The target was a DUF6894 domain-containing protein from Bradyrhizobium.

Target sequence: MGRYFFDVIADGELTTDEEGMILPDMASVRREVSLSLADLARDTVRREGCPRLAISVRNEDGPICEAVFQWGLETKH

Starting nanobody, numbered sequentially along the chain: EVQLVESGGGLVQPGGSLRLSCAASDYAFSFYRMGWYRQAPGKGREFVAAIFLRTGTNYADSVKGRFTISRDNSKNTVYLQMNSLRAEDTAVYYCAAAKYSSPTPDYWGQGTQVTVSS

Every effect reported here rests on a computed assessment of a predicted interface, so neither structures nor outcomes were measured.

## Mutant 1: positions 52 and 56

The first mutant combined F to G at position 52 with G to S at position 56. Of the two, the starting baseline and this mutant, the better predicted binder was the baseline, by far. The binder's F52 had rested against target D17, G20 and M21, while its G56 grazed M21. The mutant could not be placed reliably on the target. Loss of the aromatic ring was a plausible cause, although serine may also have strained the CDR2 turn.

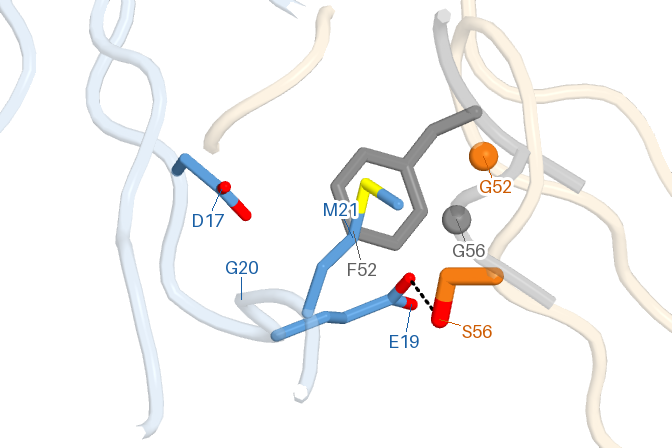
F to G at position 52 and G to S at position 56, with old side chains gray, new ones orange, and target D17, E19, G20 and M21 blue. Only one of the repeated predictions is pictured each time, with dashes for its possible hydrogen bonds; some don't hold up in repeat predictions, and the text doesn't count them.

## Mutant 2: positions 27 and 55

With Y to F at position 27 and T to S at position 55, the predicted interaction was strengthened. Binder Y27 had leaned on target R46, whereas F27 had no consistent partner in this model. S55 kept threonine's hydrogen bond to target E32 and added one through the backbone, perhaps because a smaller residue could settle closer. Nearby, binder R54 moved its salt bridge from target E32 to D39. Both mutations entered the baseline, their separate contributions unknown.

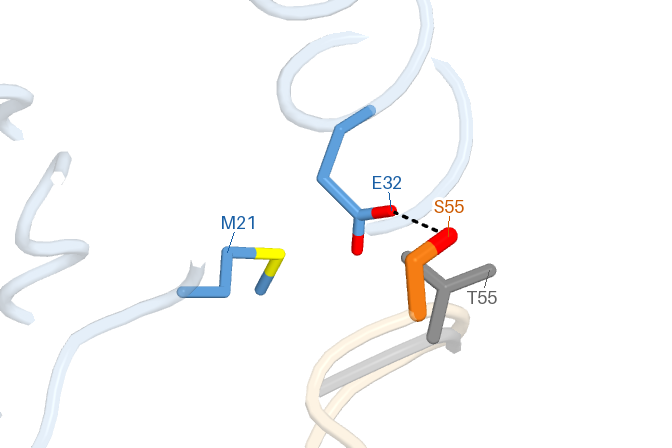
T to S at position 55, beside target M21 and E32.

## Mutant 3: positions 53 and 56

L to P at position 53, together with G to P at position 56, greatly weakened predicted binding. The binder's L53 had nestled among target F6, M21 and S36, with G56 at the edge of that patch. No dependable binding pose remained. Two prolines probably distorted the loop while also removing leucine's hydrophobic contact.

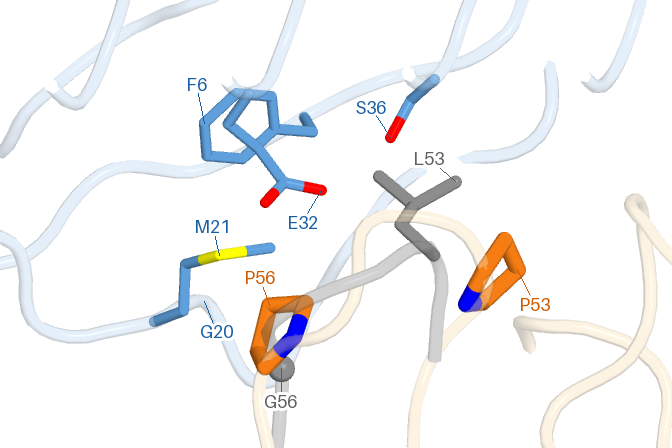
L to P at position 53 and G to P at position 56, overlaid on the baseline pose near target F6, M21 and S36.

## Mutant 4: position 31

The mutation evaluated was F to D at position 31, and the result was a far looser predicted binder than the baseline. F31 had lain against the target's V8, A10, L40 and L53, and the mutant found no convincing orientation. This single change suggested that the nonpolar patch could not accept a short, charged side chain, which is costly to strip of water, in place of a ring.

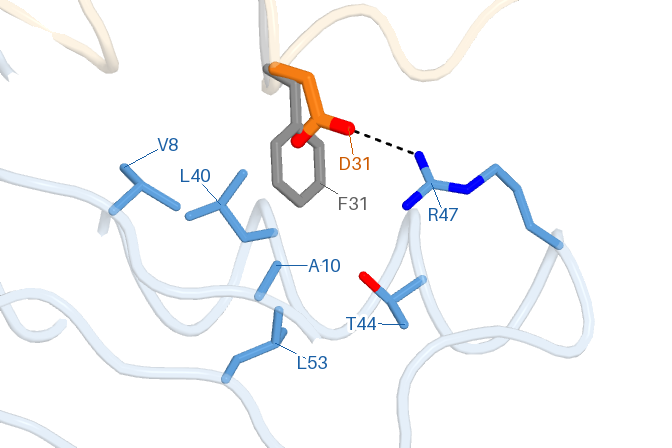
F to D at position 31, facing target V8, A10, L40 and L53.

## Mutant 5: positions 54 and 55

Between the baseline and a mutant with R to Q at position 54 and S to I at position 55, the baseline was much the better predicted binder. R54 had touched target L35 and paired with D39, and both original residues had hydrogen bonded to target E32. The mutant's placement was uncertain. Glutamine lacks the charge and isoleucine the hydroxyl, so either could have loosened the hold on this acidic helix.

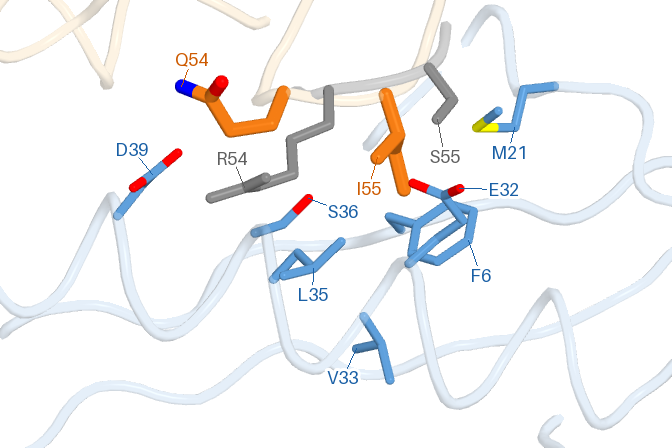
R to Q at position 54 and S to I at position 55, near target E32, L35 and D39.

## Mutant 6: position 33

In the mutant with R to E at position 33, the modelled interaction was strengthened. Arginine had only brushed target E19. Glutamate put a like charge near that residue, and binder F31 lost contact with target A10. These contacts did not explain the gain. E33 was carried forward.

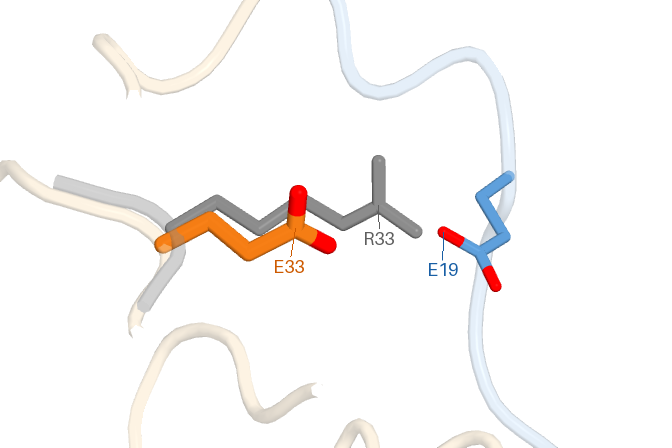
R to E at position 33, near target E19.

## Mutant 7: positions 28 and 99

A to P at position 28 and K to R at position 99 together strengthened predicted binding. Alanine had skimmed target D43 and R47, whereas proline sat against R47, although binder S30 lost contact with target L40. Neither residue at position 99 engaged the target consistently. Proline may have added surface and stiffened CDR1, but it was not tested alone. Both mutations joined the baseline.

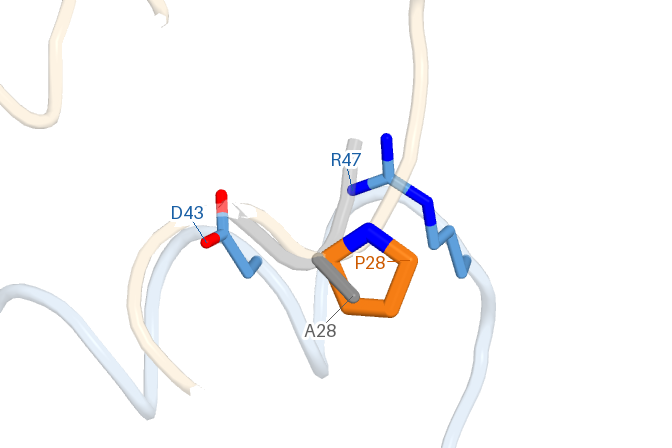
A to P at position 28, beside target D43 and R47.

## Mutant 8: positions 27 and 31

Next came F to D at position 27 with F to L at position 31, giving a much looser predicted binder. F27, whose backbone now hydrogen bonded to target R47, gave way to an aspartate that paired with target R46 but approached the like charge of D43. L31 kept phenylalanine's contact with target L40 and lost that with target L53. Repulsion, poorer filling of the nonpolar patch, or both may have outweighed the new salt bridge.

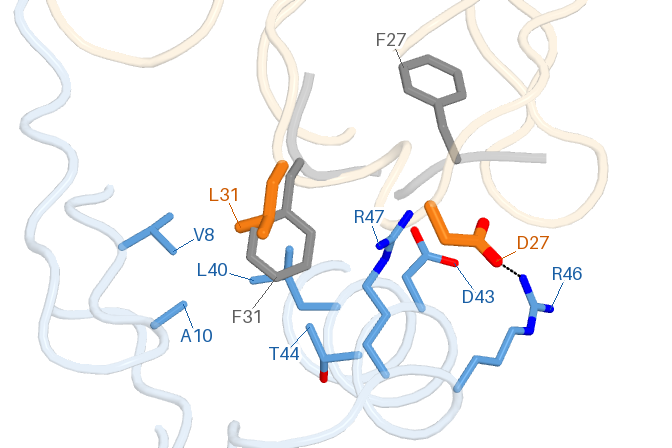
F to L at position 31 and F to D at position 27, with target L40, D43, R46 and R47.

## Mutant 9: positions 28 and 33

Of the baseline and a mutant reverting P to A at position 28 and E to R at position 33, the baseline was the better predicted binder. Proline's packing against target R47 dwindled to a glancing touch, and binder S30 lost its hydrogen bond to the backbone of target D39. R33 formed a salt bridge with target E19, yet the outcome agreed with the earlier preference for designs carrying E33.

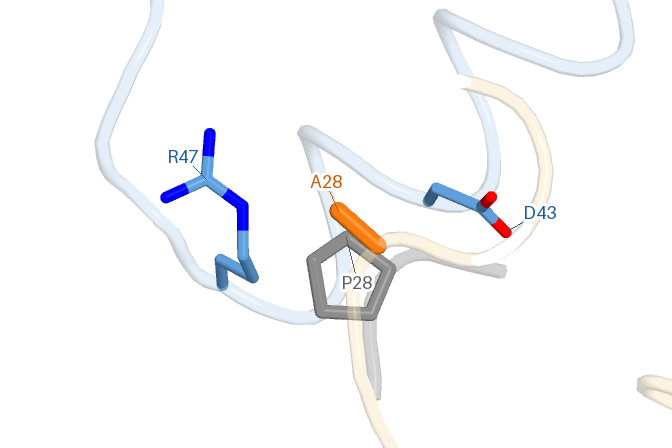
P to A at position 28, beside target D43 and R47.

## Mutant 10: positions 28 and 54

With P to W at position 28 and R to Y at position 54, the predicted interaction was severely weakened. Proline had rested on target R47, and arginine had spanned target E32, L35 and D39. No trustworthy complex emerged. The bulky rings may have fitted poorly, and tyrosine could not replace the charge that had complemented D39.

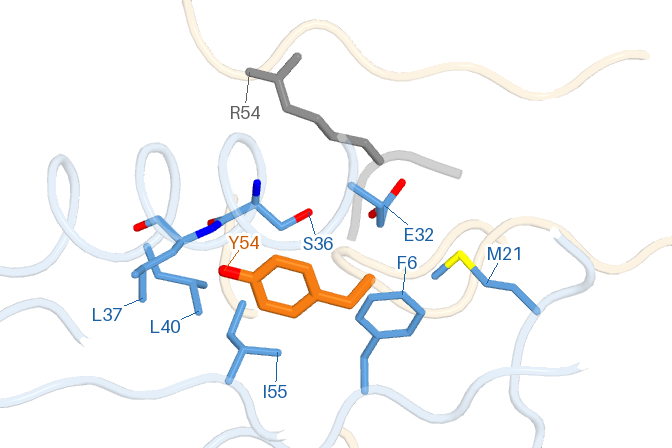
R to Y at position 54, overlaid on the baseline pose near target E32, S36 and L40.

## Mutant 11: position 55

S to F at position 55 sharply weakened predicted binding. Serine had held target E32 through both side-chain and backbone hydrogen bonds, and with phenylalanine the binder had no well-defined pose. Because the mutation stood alone, it gave the clearest indication that this site suited a small polar residue.

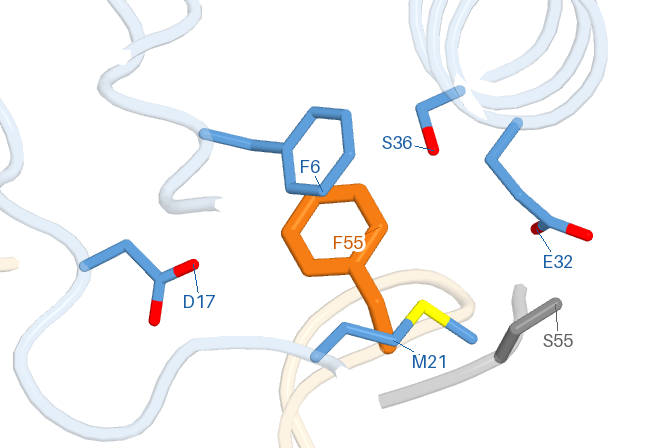
S to F at position 55, near target M21, E32 and S36.

## Mutant 12: positions 52 and 58

The pair evaluated was F to Y at position 52 and N to R at position 58, and it yielded a tighter predicted binder. Tyrosine retained the ring's contacts with target D17 and M21, and also reached target F6, packing against it and hydrogen bonding to its backbone. R58 lay against target E19, where asparagine had made no lasting contact in the baseline. Either addition could have helped, and both were kept.

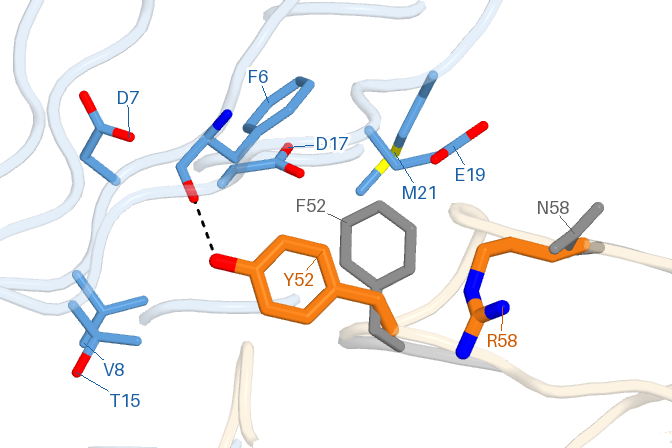
F to Y at position 52 and N to R at position 58, with target F6, D17, E19 and M21.

## Mutant 13: positions 30 and 52

Set against a mutant with S to L at position 30 and Y to K at position 52, the baseline was by far the better predicted binder. S30 had hydrogen bonded to target D43 and the backbone of D39, while Y52 covered target F6, D17 and M21. The mutant could not be positioned with confidence, plausibly because a polar anchor and an aromatic one were removed at once.

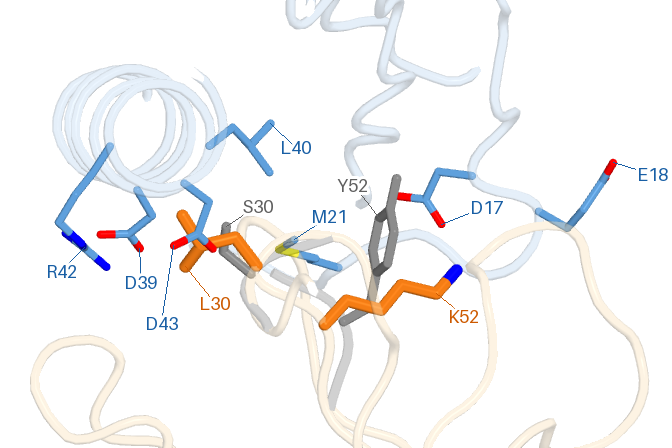
Y to K at position 52 and S to L at position 30, overlaid on the baseline pose near target D17, M21, D39 and D43.

## Mutant 14: positions 27 and 101

In the mutant with F to Y at position 27 and S to D at position 101, the computed interaction was weakened. Position 27 kept its backbone hydrogen bond to target R47. S101 had grazed target T15 and T16, and D101 grazed only T15. Elsewhere, binder Y52 stopped packing against target F6. An extra negative charge near an acidic target loop may have been unfavorable, but these small shifts left the cause unclear.

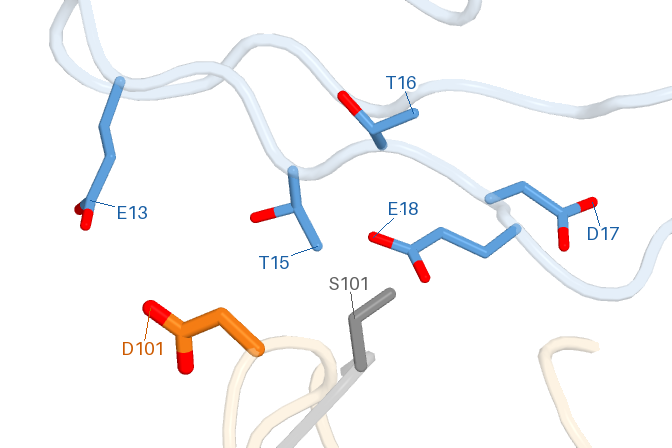
S to D at position 101, near target T15, T16, D17 and E18.

## Mutant 15: positions 26 and 55

D to H at position 26 with S to L at position 55 greatly weakened predicted binding. D26 had formed salt bridges with target R46 and R47. Histidine kept neither, and its neighbors F27 and P28 also let go of R47. Leucine touched target E32 without serine's hydrogen bonds. A new salt bridge from binder R54 to E32 apparently could not offset the losses in both loops.

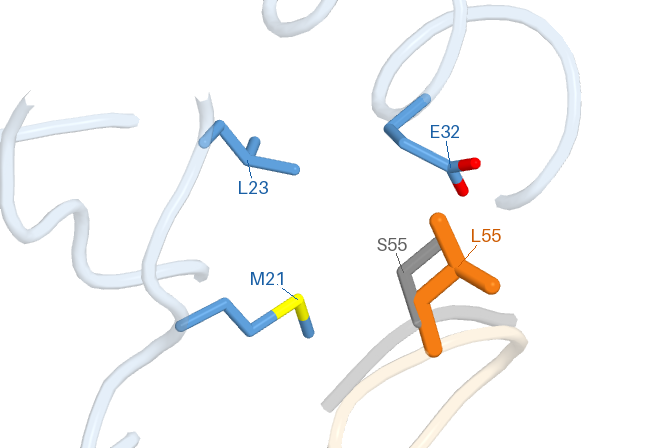
S to L at position 55, beside target M21, L23 and E32.

## Mutant 16: positions 98 and 103

The mutations evaluated were A to G at position 98 and P to S at position 103, and the mutant was predicted to bind about as tightly as the baseline. Neither CDR3 position held the target steadily before or after, which probably explained the tolerance. Binder Y100 gained a hydrogen bond to the backbone of target E19, while Y52 lost its packing against target F6. The baseline was retained.

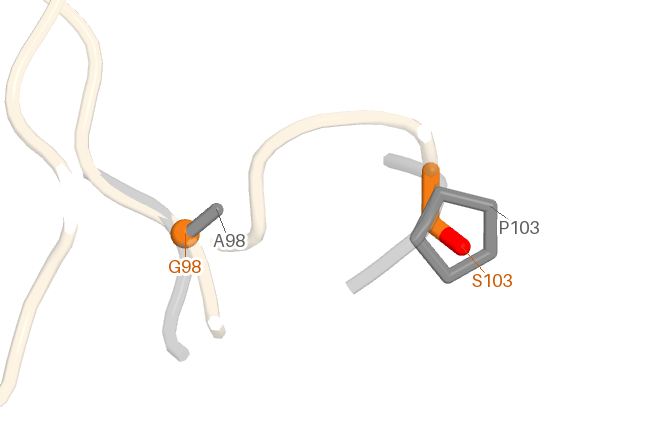
A to G at position 98 and P to S at position 103, with no target residue close enough to draw.

## Mutant 17: positions 28 and 30

Of the baseline and a mutant with P to D at position 28 and S to L at position 30, the better predicted binder was the baseline, by a wide margin. D28 replaced packing against target R47 with a salt bridge, but binder D26 lost its own bridge to that arginine. L30 touched target D39 and L40 without serine's hydrogen bonds, and binder F29 and F31 lost their contacts with target D43. The new contacts seemed a poor exchange for the network around D43.

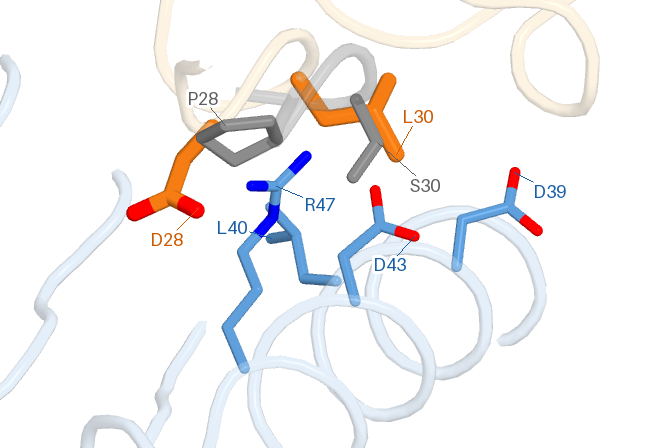
S to L at position 30 and P to D at position 28, with target D39, L40, D43 and R47.

## Mutant 18: positions 53 and 56

With L to I at position 53 and G to R at position 56, the predicted interaction was greatly weakened. Isoleucine kept leucine's contact with target S36 but lost F6 and M21. Arginine paired with target D17 and pressed on M21, which glycine had scarcely reached. Binder Y52 lost both its hydrogen bond and its packing with target F6. Isoleucine's branching or arginine's bulk may have shifted CDR2 away from that residue.

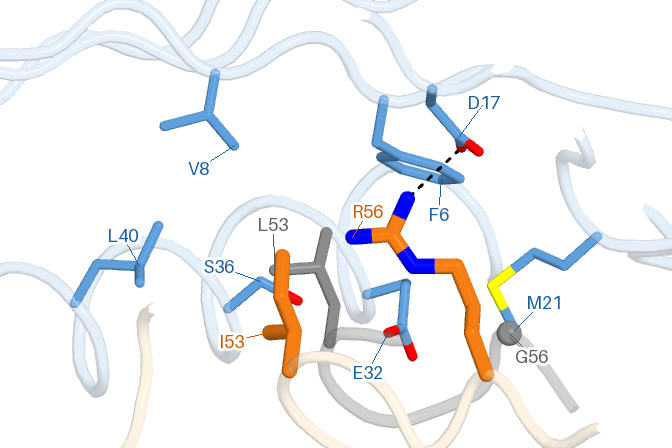
L to I at position 53 and G to R at position 56, near target F6, D17, M21 and S36.

## The resulting design and the target's preferences

The best design was mutant 12, predicted to bind far better than the starting nanobody. It carried the new residues F27, P28, E33, Y52, S55, R58 and R99, and its interface was modelled with confidence.

Final sequence: EVQLVESGGGLVQPGGSLRLSCAASDFPFSFYEMGWYRQAPGKGREFVAAIYLRSGTRYADSVKGRFTISRDNSKNTVYLQMNSLRAEDTAVYYCAAARYSSPTPDYWGQGTQVTVSS

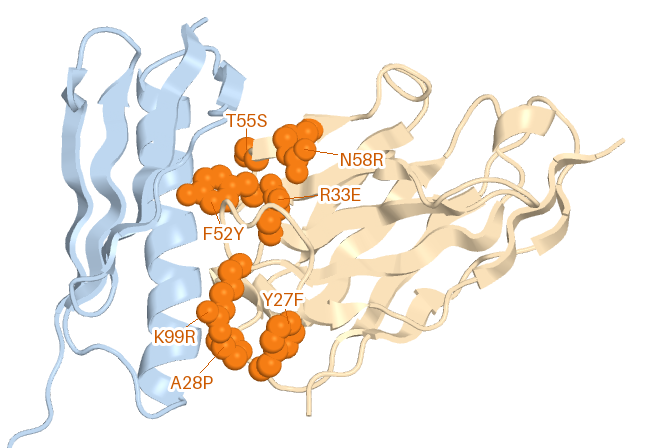
The final complex, with the target pale blue, the binder pale orange and the side chains that differ from the start as orange spheres.

The predictions favored an interface carried by CDR1 and CDR2, with support from framework N73 at target D39 and a modest CDR3 contact between Y100 and target T15. In CDR1, the preferred design offered an acid at position 26 to target R46 and R47, proline at 28 to R47, and a small hydroxyl residue at 30 to target D39 and D43. An aromatic ring at 31 covered target L40 and L53.

In CDR2, the predictions favored tyrosine at 52 and leucine at 53 over target F6 and M21, arginine at 54 for target D39, serine at 55 for target E32, and glycine at 56. Arginine at 58 extended the contact to target E19. Most of these preferences were inferred from paired mutations. Only positions 31, 33 and 55 were tested alone, and glutamate was preferred at 33 for no evident structural reason.

The predictions disfavored an acid in the nonpolar patch at position 31, as well as mutants with large hydrophobic residues at 30 or 55, no ring at 52, or replacements at 53 and 56. Several mutants gained a salt bridge and still fared worse, so the models favored preserving close packing and existing hydrogen bonds over adding charge pairs at their expense.